# Fitting a nanobody to a Micromonospora carrier domain

The target, from a Micromonospora carrier domain-containing protein: MTTVDATRSEIVSRVTQWARDVFHAPAAEVDETTVLMDIEGADSIRMLHLLGRLEAHYGVVLMAEDTWVPATVGELAEDLRQAVGRRPVDG

The starting binder, a nanobody: EVQLVESGGGLVQAGGFLRLSCELRGSTFGLNNMAWFRQAPGKEREFVAGMDDEPLYTEFVKGRFTISRDNAKSTVYLQMSSLKPEDTAIYFCARITIEVTEGGFKIDFYWGRGTQVTVSS

Folding the sequences together gives this model.
């Protein structure tokens, strides 16, 4: 794993890029205010794929016992930023 | 009543293979939004593979595991090959729905009971 830059802004960019990719929506207008489930192509399995990809990249756990996802890209990015701050030592 | 019935787990040596099955009983809903998760002792449950229109896999298992389905038997499969001790876990089948809530959305899981996979060196 390369050095991961975990600023909120850079996480927003990555979530945006990967949402377009995973949801097959390359032309979608996505920014941090965008509601994830409103992105064209969003569905349950694609959402799990996106979350799993983000978990692998940042070395964090997002899908726990009470799995809920905040509505927007920006809110998800903030959850990721906080989770990276608590990253397990033996990743 | 809707039930997910997993089978196919067991003890296998490293490098071996197993085929897990998950039968959806008591429903005619079809096999969309089905997924496999796993949980190792002391760890959180993690996504392994999912099936909608096409299979999706977590990075750690891509190339070694294959998800498929047989709609006539209402069954989803996870074919596991090149198994490693790190794959040791309880494997759960799930059907997923999403519920929009205030402030976000909730991913609702209808879980099976799980099947133990143990990979020995």
């Amino acid at each position: 794993m390369t050095t991961v830059d975990a600023t909120r802004s850079e996480i927003v960019s990555r979530v945006t890029q990967w949402a377009r990719d995973v949801f097959h929506a390359p032309a979608a207008e996505v920014d941090e205010t965008t509601v994830l489930m409103d992105i064209e192509g969003a569905d349950s399995i694609r959402m799990l794929h996106l979350l799993g990809r983000l978990e692998a990249h940042y070395g964090v756990v997002l899908m726990a016992e009470d799995t809920w996802v905040p509505a927007t890209v920006g809110e998800l990015a903030e959850d990721l930023r906080q989770a990276v701050g608590r990253r397990p030592v033996d990743g | 009543e809707v039930q997910l019935v997993e089978s196919g787990g067991g003890l296998v040596q490293a490098g071996g293979f197993l085929r897990l099955s998950c039968e959806l009983r008591g429903s005619t809903f079809g096999l969309n939004n089905m997924a496999w998760f796993r949980q190792a002792p002391g760890k959180e449950r993690e996504f392994v593979a999912g099936m909608d229109d096409e299979p999706l896999y977590t990075e750690f298992v891509k190339g070694r595991f294959t998800i498929s389905r047989d709609n006539a038997k209402s069954t989803v499969y996870l074919q596991m090959s090149s198994l490693k001790p790190e794959d040791t876990a309880i494997y759960f089948c799930a059907r997923i729905t999403i519920e929009v809530t205030e402030g976000g959305f909730k991913i609702d899981f209808y879980w099976g009971r799980g099947t133990q996979v143990t990979v020995s060196s």

The site combines a helical surface, including target Met37, Ser44, Ile45 and Leu48, with a strand running from Thr67 to Pro70. The binder's CDR2 loop rests on Ile45, while its CDR3 loop covers helical side chains and forms backbone hydrogen bonds with the strand. Numbering is sequential along each chain rather than by an antibody scheme.

All structures and binding effects here are computed, and none has been tested experimentally. Each mutant is compared with its parent, the best design so far, and replacements are always in the binder.

## Around the helical surface and its neighboring strand

Problem: Is predicted binding lost with Asn33Val?

Solution: No, it is preserved. In CDR1, asparagine only grazes target Ser44 and Ile45, whereas valine settles against Ile45 and Leu48. The added nonpolar contact brings no clear benefit, so the parent stays.

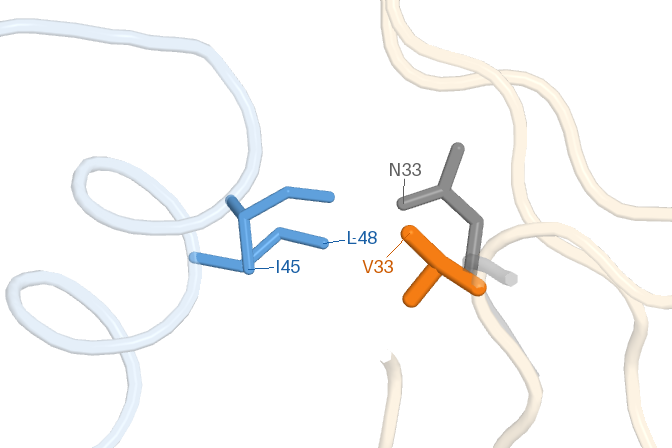
Asn33Val near target Ile45 and Leu48, with the parent overlaid on the new pose, the old side chain gray, the new orange and target residues blue. Only one of the repeated predictions is pictured each time, with dashes for its possible hydrogen bonds; the discussion ignores those that don't recur across predictions.

Problem: Is the Phe109Ile mutant predicted to gain or lose affinity?

Solution: Likely neither. The CDR3 phenylalanine skims target Leu48 and Thr67, while isoleucine lies against Leu48 and Met63. Even with added framework contacts to target Ala56 and Ile45, this mutant does not displace the parent.

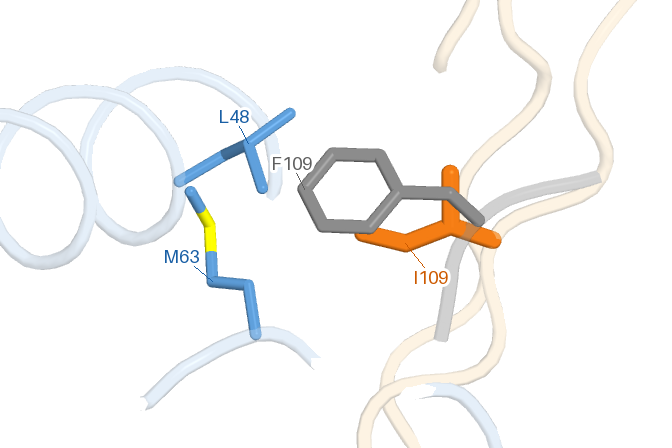
Phe109Ile near target Leu48 and Met63, with the parent overlaid on the new pose.

Problem: What consequence do Thr97Tyr, Gly103Lys and Ile107Val together have for binding?

Solution: Essentially none is predicted, and the parent stays. Neither residue at 97 steadily touches the target. Lys103 leans on target Trp68 and binder Lys106 gains a salt bridge to Asp66, but Val107 gives up isoleucine's contacts with target Thr67 and Val69. Gains and losses may cancel.

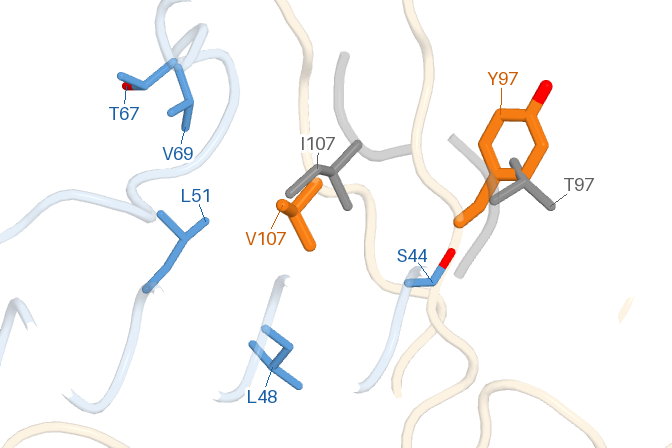
Ile107Val and Thr97Tyr with target Leu48, Leu51, Thr67 and Val69.

Problem: Does Glu54Phe cost any binding?

Solution: No, modeled binding holds. This CDR2 glutamate hardly reaches target His24, and phenylalanine merely brushes Arg46. Neither is closely engaged, and the parent is kept.

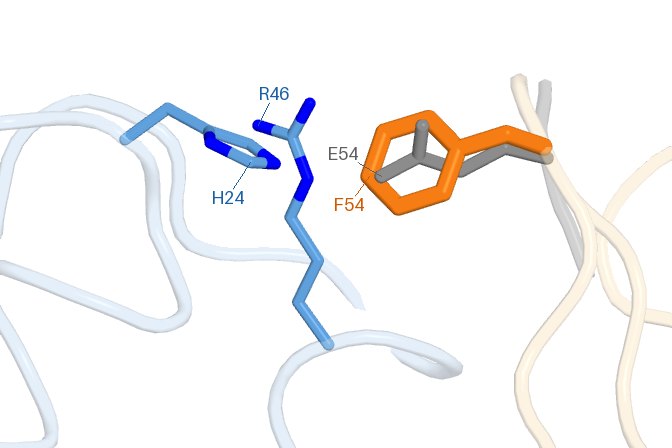
Glu54Phe with target His24 and Arg46.

Problem: Is the Phe105Trp mutant expected to gain or lose affinity?

Solution: Predicted affinity holds, leaving the parent in place. Both rings contact target Met37, Met47 and Val69, and the backbone hydrogen bond to Val69 survives. Tryptophan trades target Leu36 for Ala71, suggesting room for a larger ring but little reward.

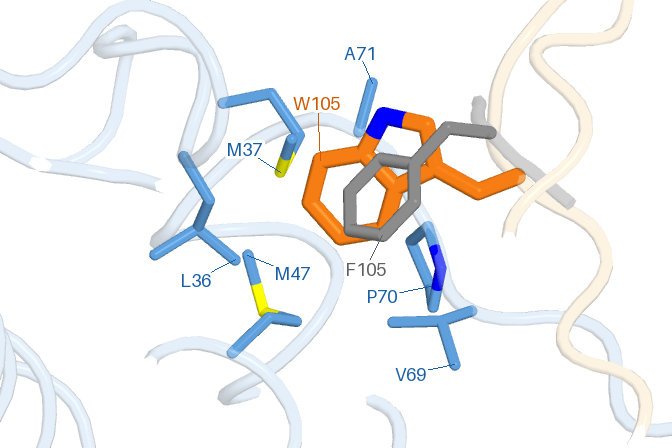
Phe105Trp among target Leu36, Met37, Met47, Val69 and Ala71.

Problem: What does Asn33Asp do to binding?

Solution: Predicted binding becomes stronger, and this mutant becomes the parent. A glancing contact turns into a hydrogen bond with target Ser44. A carboxylate is a good acceptor for a serine hydroxyl, and since valine made no difference, this position appears to reward polar pairing over nonpolar contact.

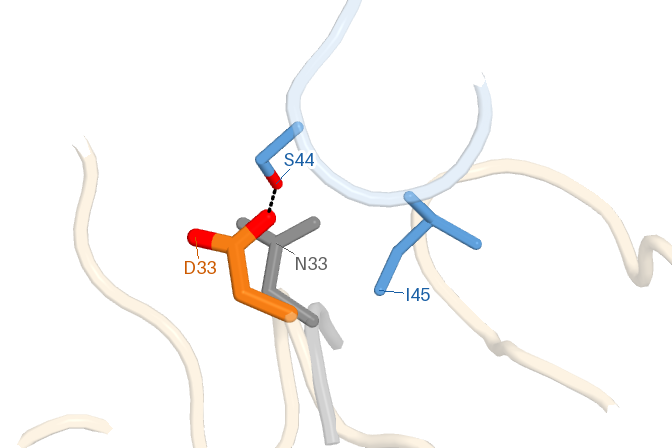
Asn33Asp beside target Ser44 and Ile45.

## CDR3 against target Leu48 and Thr67

Problem: Is binding lost with Ile107Leu?

Solution: Yes, it is predicted to decline, so the parent stays. Leucine keeps the packing and backbone hydrogen bond with target Thr67 but loses Leu48. These side chains are isomers, so shape probably matters more than size.

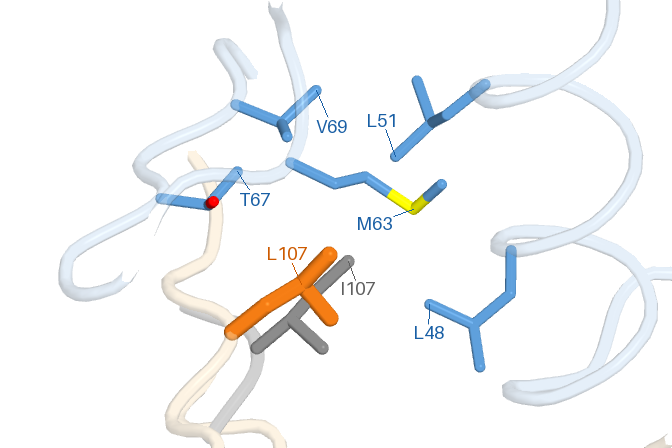
Ile107Leu with target Leu48, Leu51, Met63 and Thr67.

Problem: Is the Ile96Arg mutant predicted to gain or lose affinity?

Solution: It is predicted to lose a great deal, and it is discarded. Isoleucine rests on target Leu48, whereas the mutant cannot be placed reliably. A long, charged side chain plausibly suits this nonpolar spot poorly.

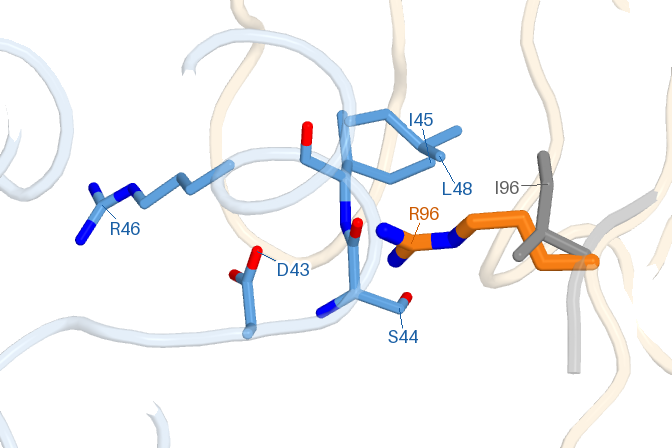
Ile96Arg laid onto the parent's pose, near target Ser44, Ile45 and Leu48.

Problem: How do Glu102Ser, Phe105Gly and Ile107Leu together affect binding?

Solution: Computed binding weakens, and the parent stays. The mutant's position on the target is uncertain. Glu102 only grazes target Trp68 in the parent, but glycine removes the ring that meets Leu36, Met37, Met47 and Val69. That loss may matter, although Ile107Leu is already unfavorable alone.

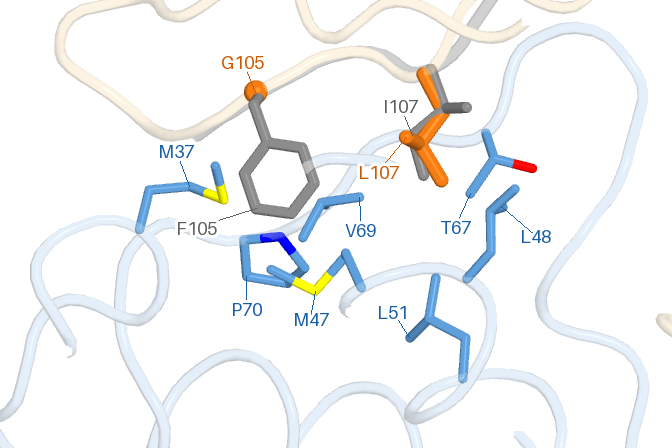
Ile107Leu and Phe105Gly with target Met37, Met47, Leu48, Thr67 and Val69.

Problem: Is binding lost with Ile107Met?

Solution: Yes, modeled binding declines, and isoleucine stays. Methionine retains contact with target Leu48 and the backbone bond to Thr67, but no longer packs against Thr67. Binder Glu54 also loses a salt bridge to target Arg46. Isoleucine may do better by touching both Leu48 and Thr67, where leucine and methionine each favor one side.

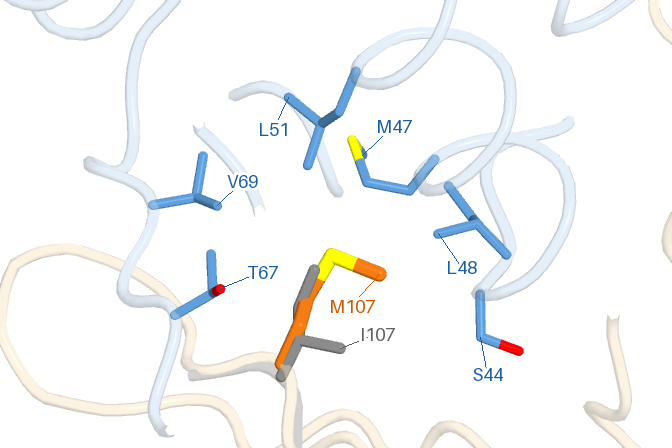
Ile107Met with target Met47, Leu48, Leu51 and Thr67.

## CDR2 along the helix

Problem: Is the Thr58Met mutant expected to gain or lose affinity?

Solution: A large gain is predicted, making this mutant the parent. Threonine scarcely meets target His49, while methionine lies against Gly52 and Arg53. Glycine leaves space on a helix surface, and a long, flexible side chain can plausibly fill it alongside arginine's nonpolar stem.

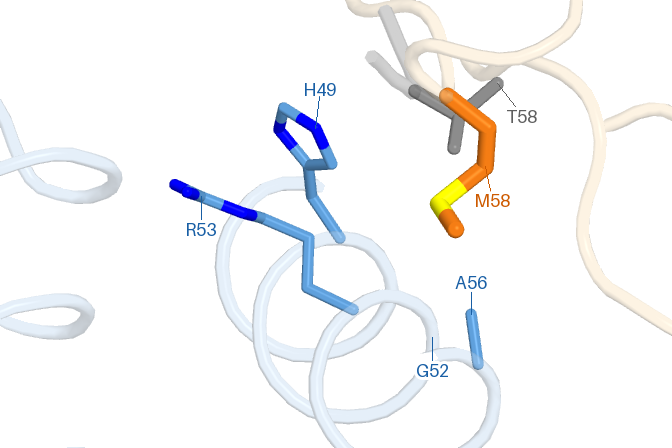
Thr58Met with target His49, Gly52, Arg53 and Ala56.

Problem: What consequence do Gly50Phe, Glu54Pro and Leu56Thr have for binding?

Solution: Predicted binding becomes far weaker, and none is kept. Phe50 gains contact with target Leu48, but Pro54 forfeits the salt bridge to Arg46, and Thr56 lacks leucine's hold on Ile45 and Arg46. Hydrogen bonds to target Ser44 and His49 also vanish. This suggests a broad disturbance that cannot be assigned to one replacement.

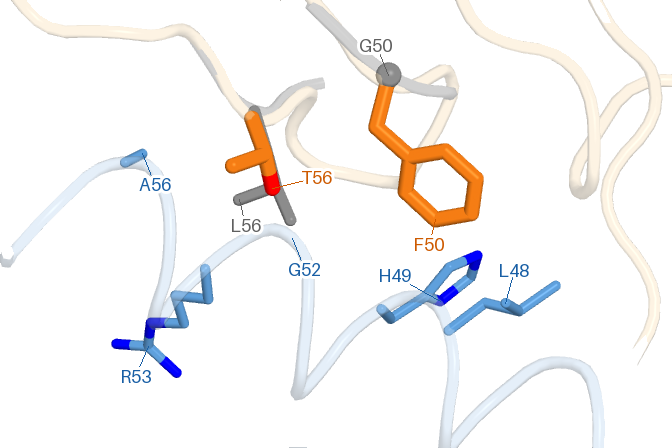
Leu56Thr and Gly50Phe near target Leu48, His49 and Arg53, with the parent overlaid on the new pose.

## The nonpolar center and its borders

Problem: Is binding lost with Phe105Ile?

Solution: No, it is expected to hold, and the parent stays. Isoleucine keeps target Met37 and the backbone bond to Val69, but the ring's other contacts go, as does binder Gly103's bond to Ala71. The contacts do not explain this tolerance.

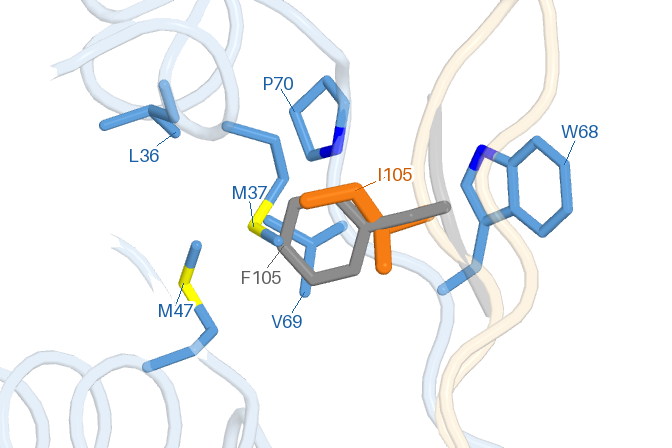
Phe105Ile among target Leu36, Met37, Met47 and Val69.

Problem: Is the Ile96Leu mutant predicted to gain or lose affinity?

Solution: Likely neither, so isoleucine is retained. Leucine still covers target Leu48 and also reaches Ser44. Either nonpolar shape seems acceptable here.

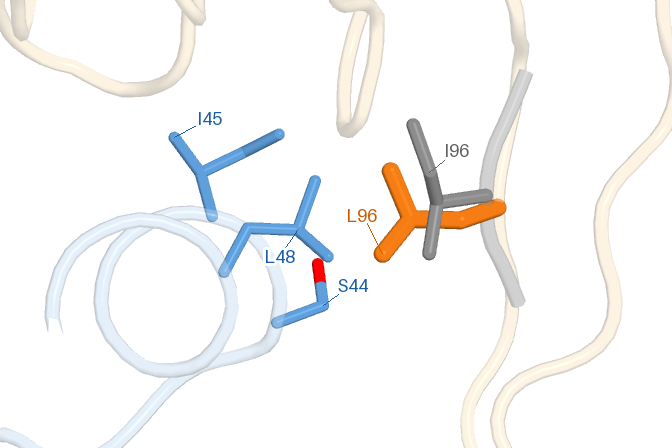
Ile96Leu beside target Ser44, Ile45 and Leu48.

Problem: What does Ile96Arg do to binding now that the parent carries Met58?

Solution: Predicted binding again becomes far weaker, and the parent stays. Arginine keeps contact with target Leu48 and even hydrogen-bonds to Ser44, while binder Gly103 loses its bond to Ala71. The cost of burying a charge may outweigh the new contacts.

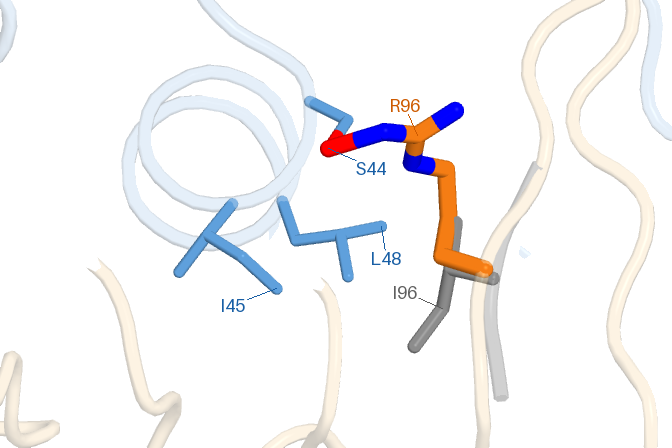
Ile96Arg beside target Ser44, Ile45 and Leu48.

Problem: Is binding lost with Asp52Ser, Gly104Trp and Ile107Leu together?

Solution: No, a gain is predicted, and all three are kept. Ser52 swaps a like-charge encounter with target Asp43 for a hydrogen bond, and nearby binder Asp53 gains a salt bridge to Arg46. Trp104 spreads over target Trp68, Val69 and Pro70, which glycine only skims. Leu107 again loses target Leu48. Since it is unfavorable alone in an earlier parent, the other replacements probably compensate, though their shares are unknown.

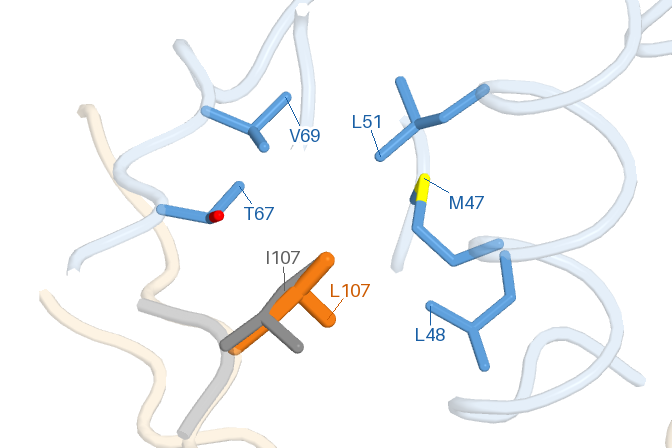
Ile107Leu with target Met47, Leu48, Leu51, Thr67 and Val69.

## The whole interface

The best design carries Asn33Asp, Asp52Ser, Thr58Met, Gly104Trp and Ile107Leu, and is predicted to bind far better than the start.

Its sequence: EVQLVESGGGLVQAGGFLRLSCELRGSTFGLNDMAWFRQAPGKEREFVAGMSDEPLYMEFVKGRFTISRDNAKSTVYLQMSSLKPEDTAIYFCARITIEVTEGWFKLDFYWGRGTQVTVSS

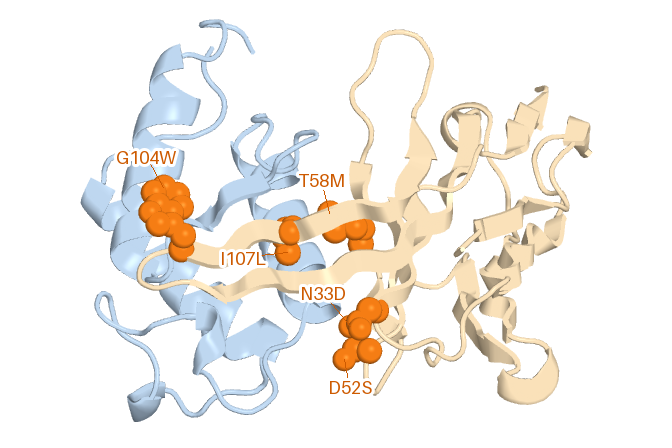
The final complex, with the target pale blue, the binder pale orange and side chains that differ from the start as orange spheres.

Along the helical surface, the predictions favor methionine at binder position 58 over target Gly52 and Arg53, aspartate at 33 facing Ser44, and isoleucine or leucine at 96 against Leu48. Along the strand, they favor backbone pairing with target Thr67 and Val69, with a sizable nonpolar residue at binder 105 and, judging from single replacements, isoleucine over leucine or methionine at 107.

Evidence from combined replacements also supports a small, neutral hydrogen-bond donor at binder 52 beside target Asp43 and a broad aromatic ring at 104. The predictions argue against arginine at 96, against pairing glycine at 105 with leucine at 107, and against remodeling CDR2 in ways that give up target Ile45 and Arg46.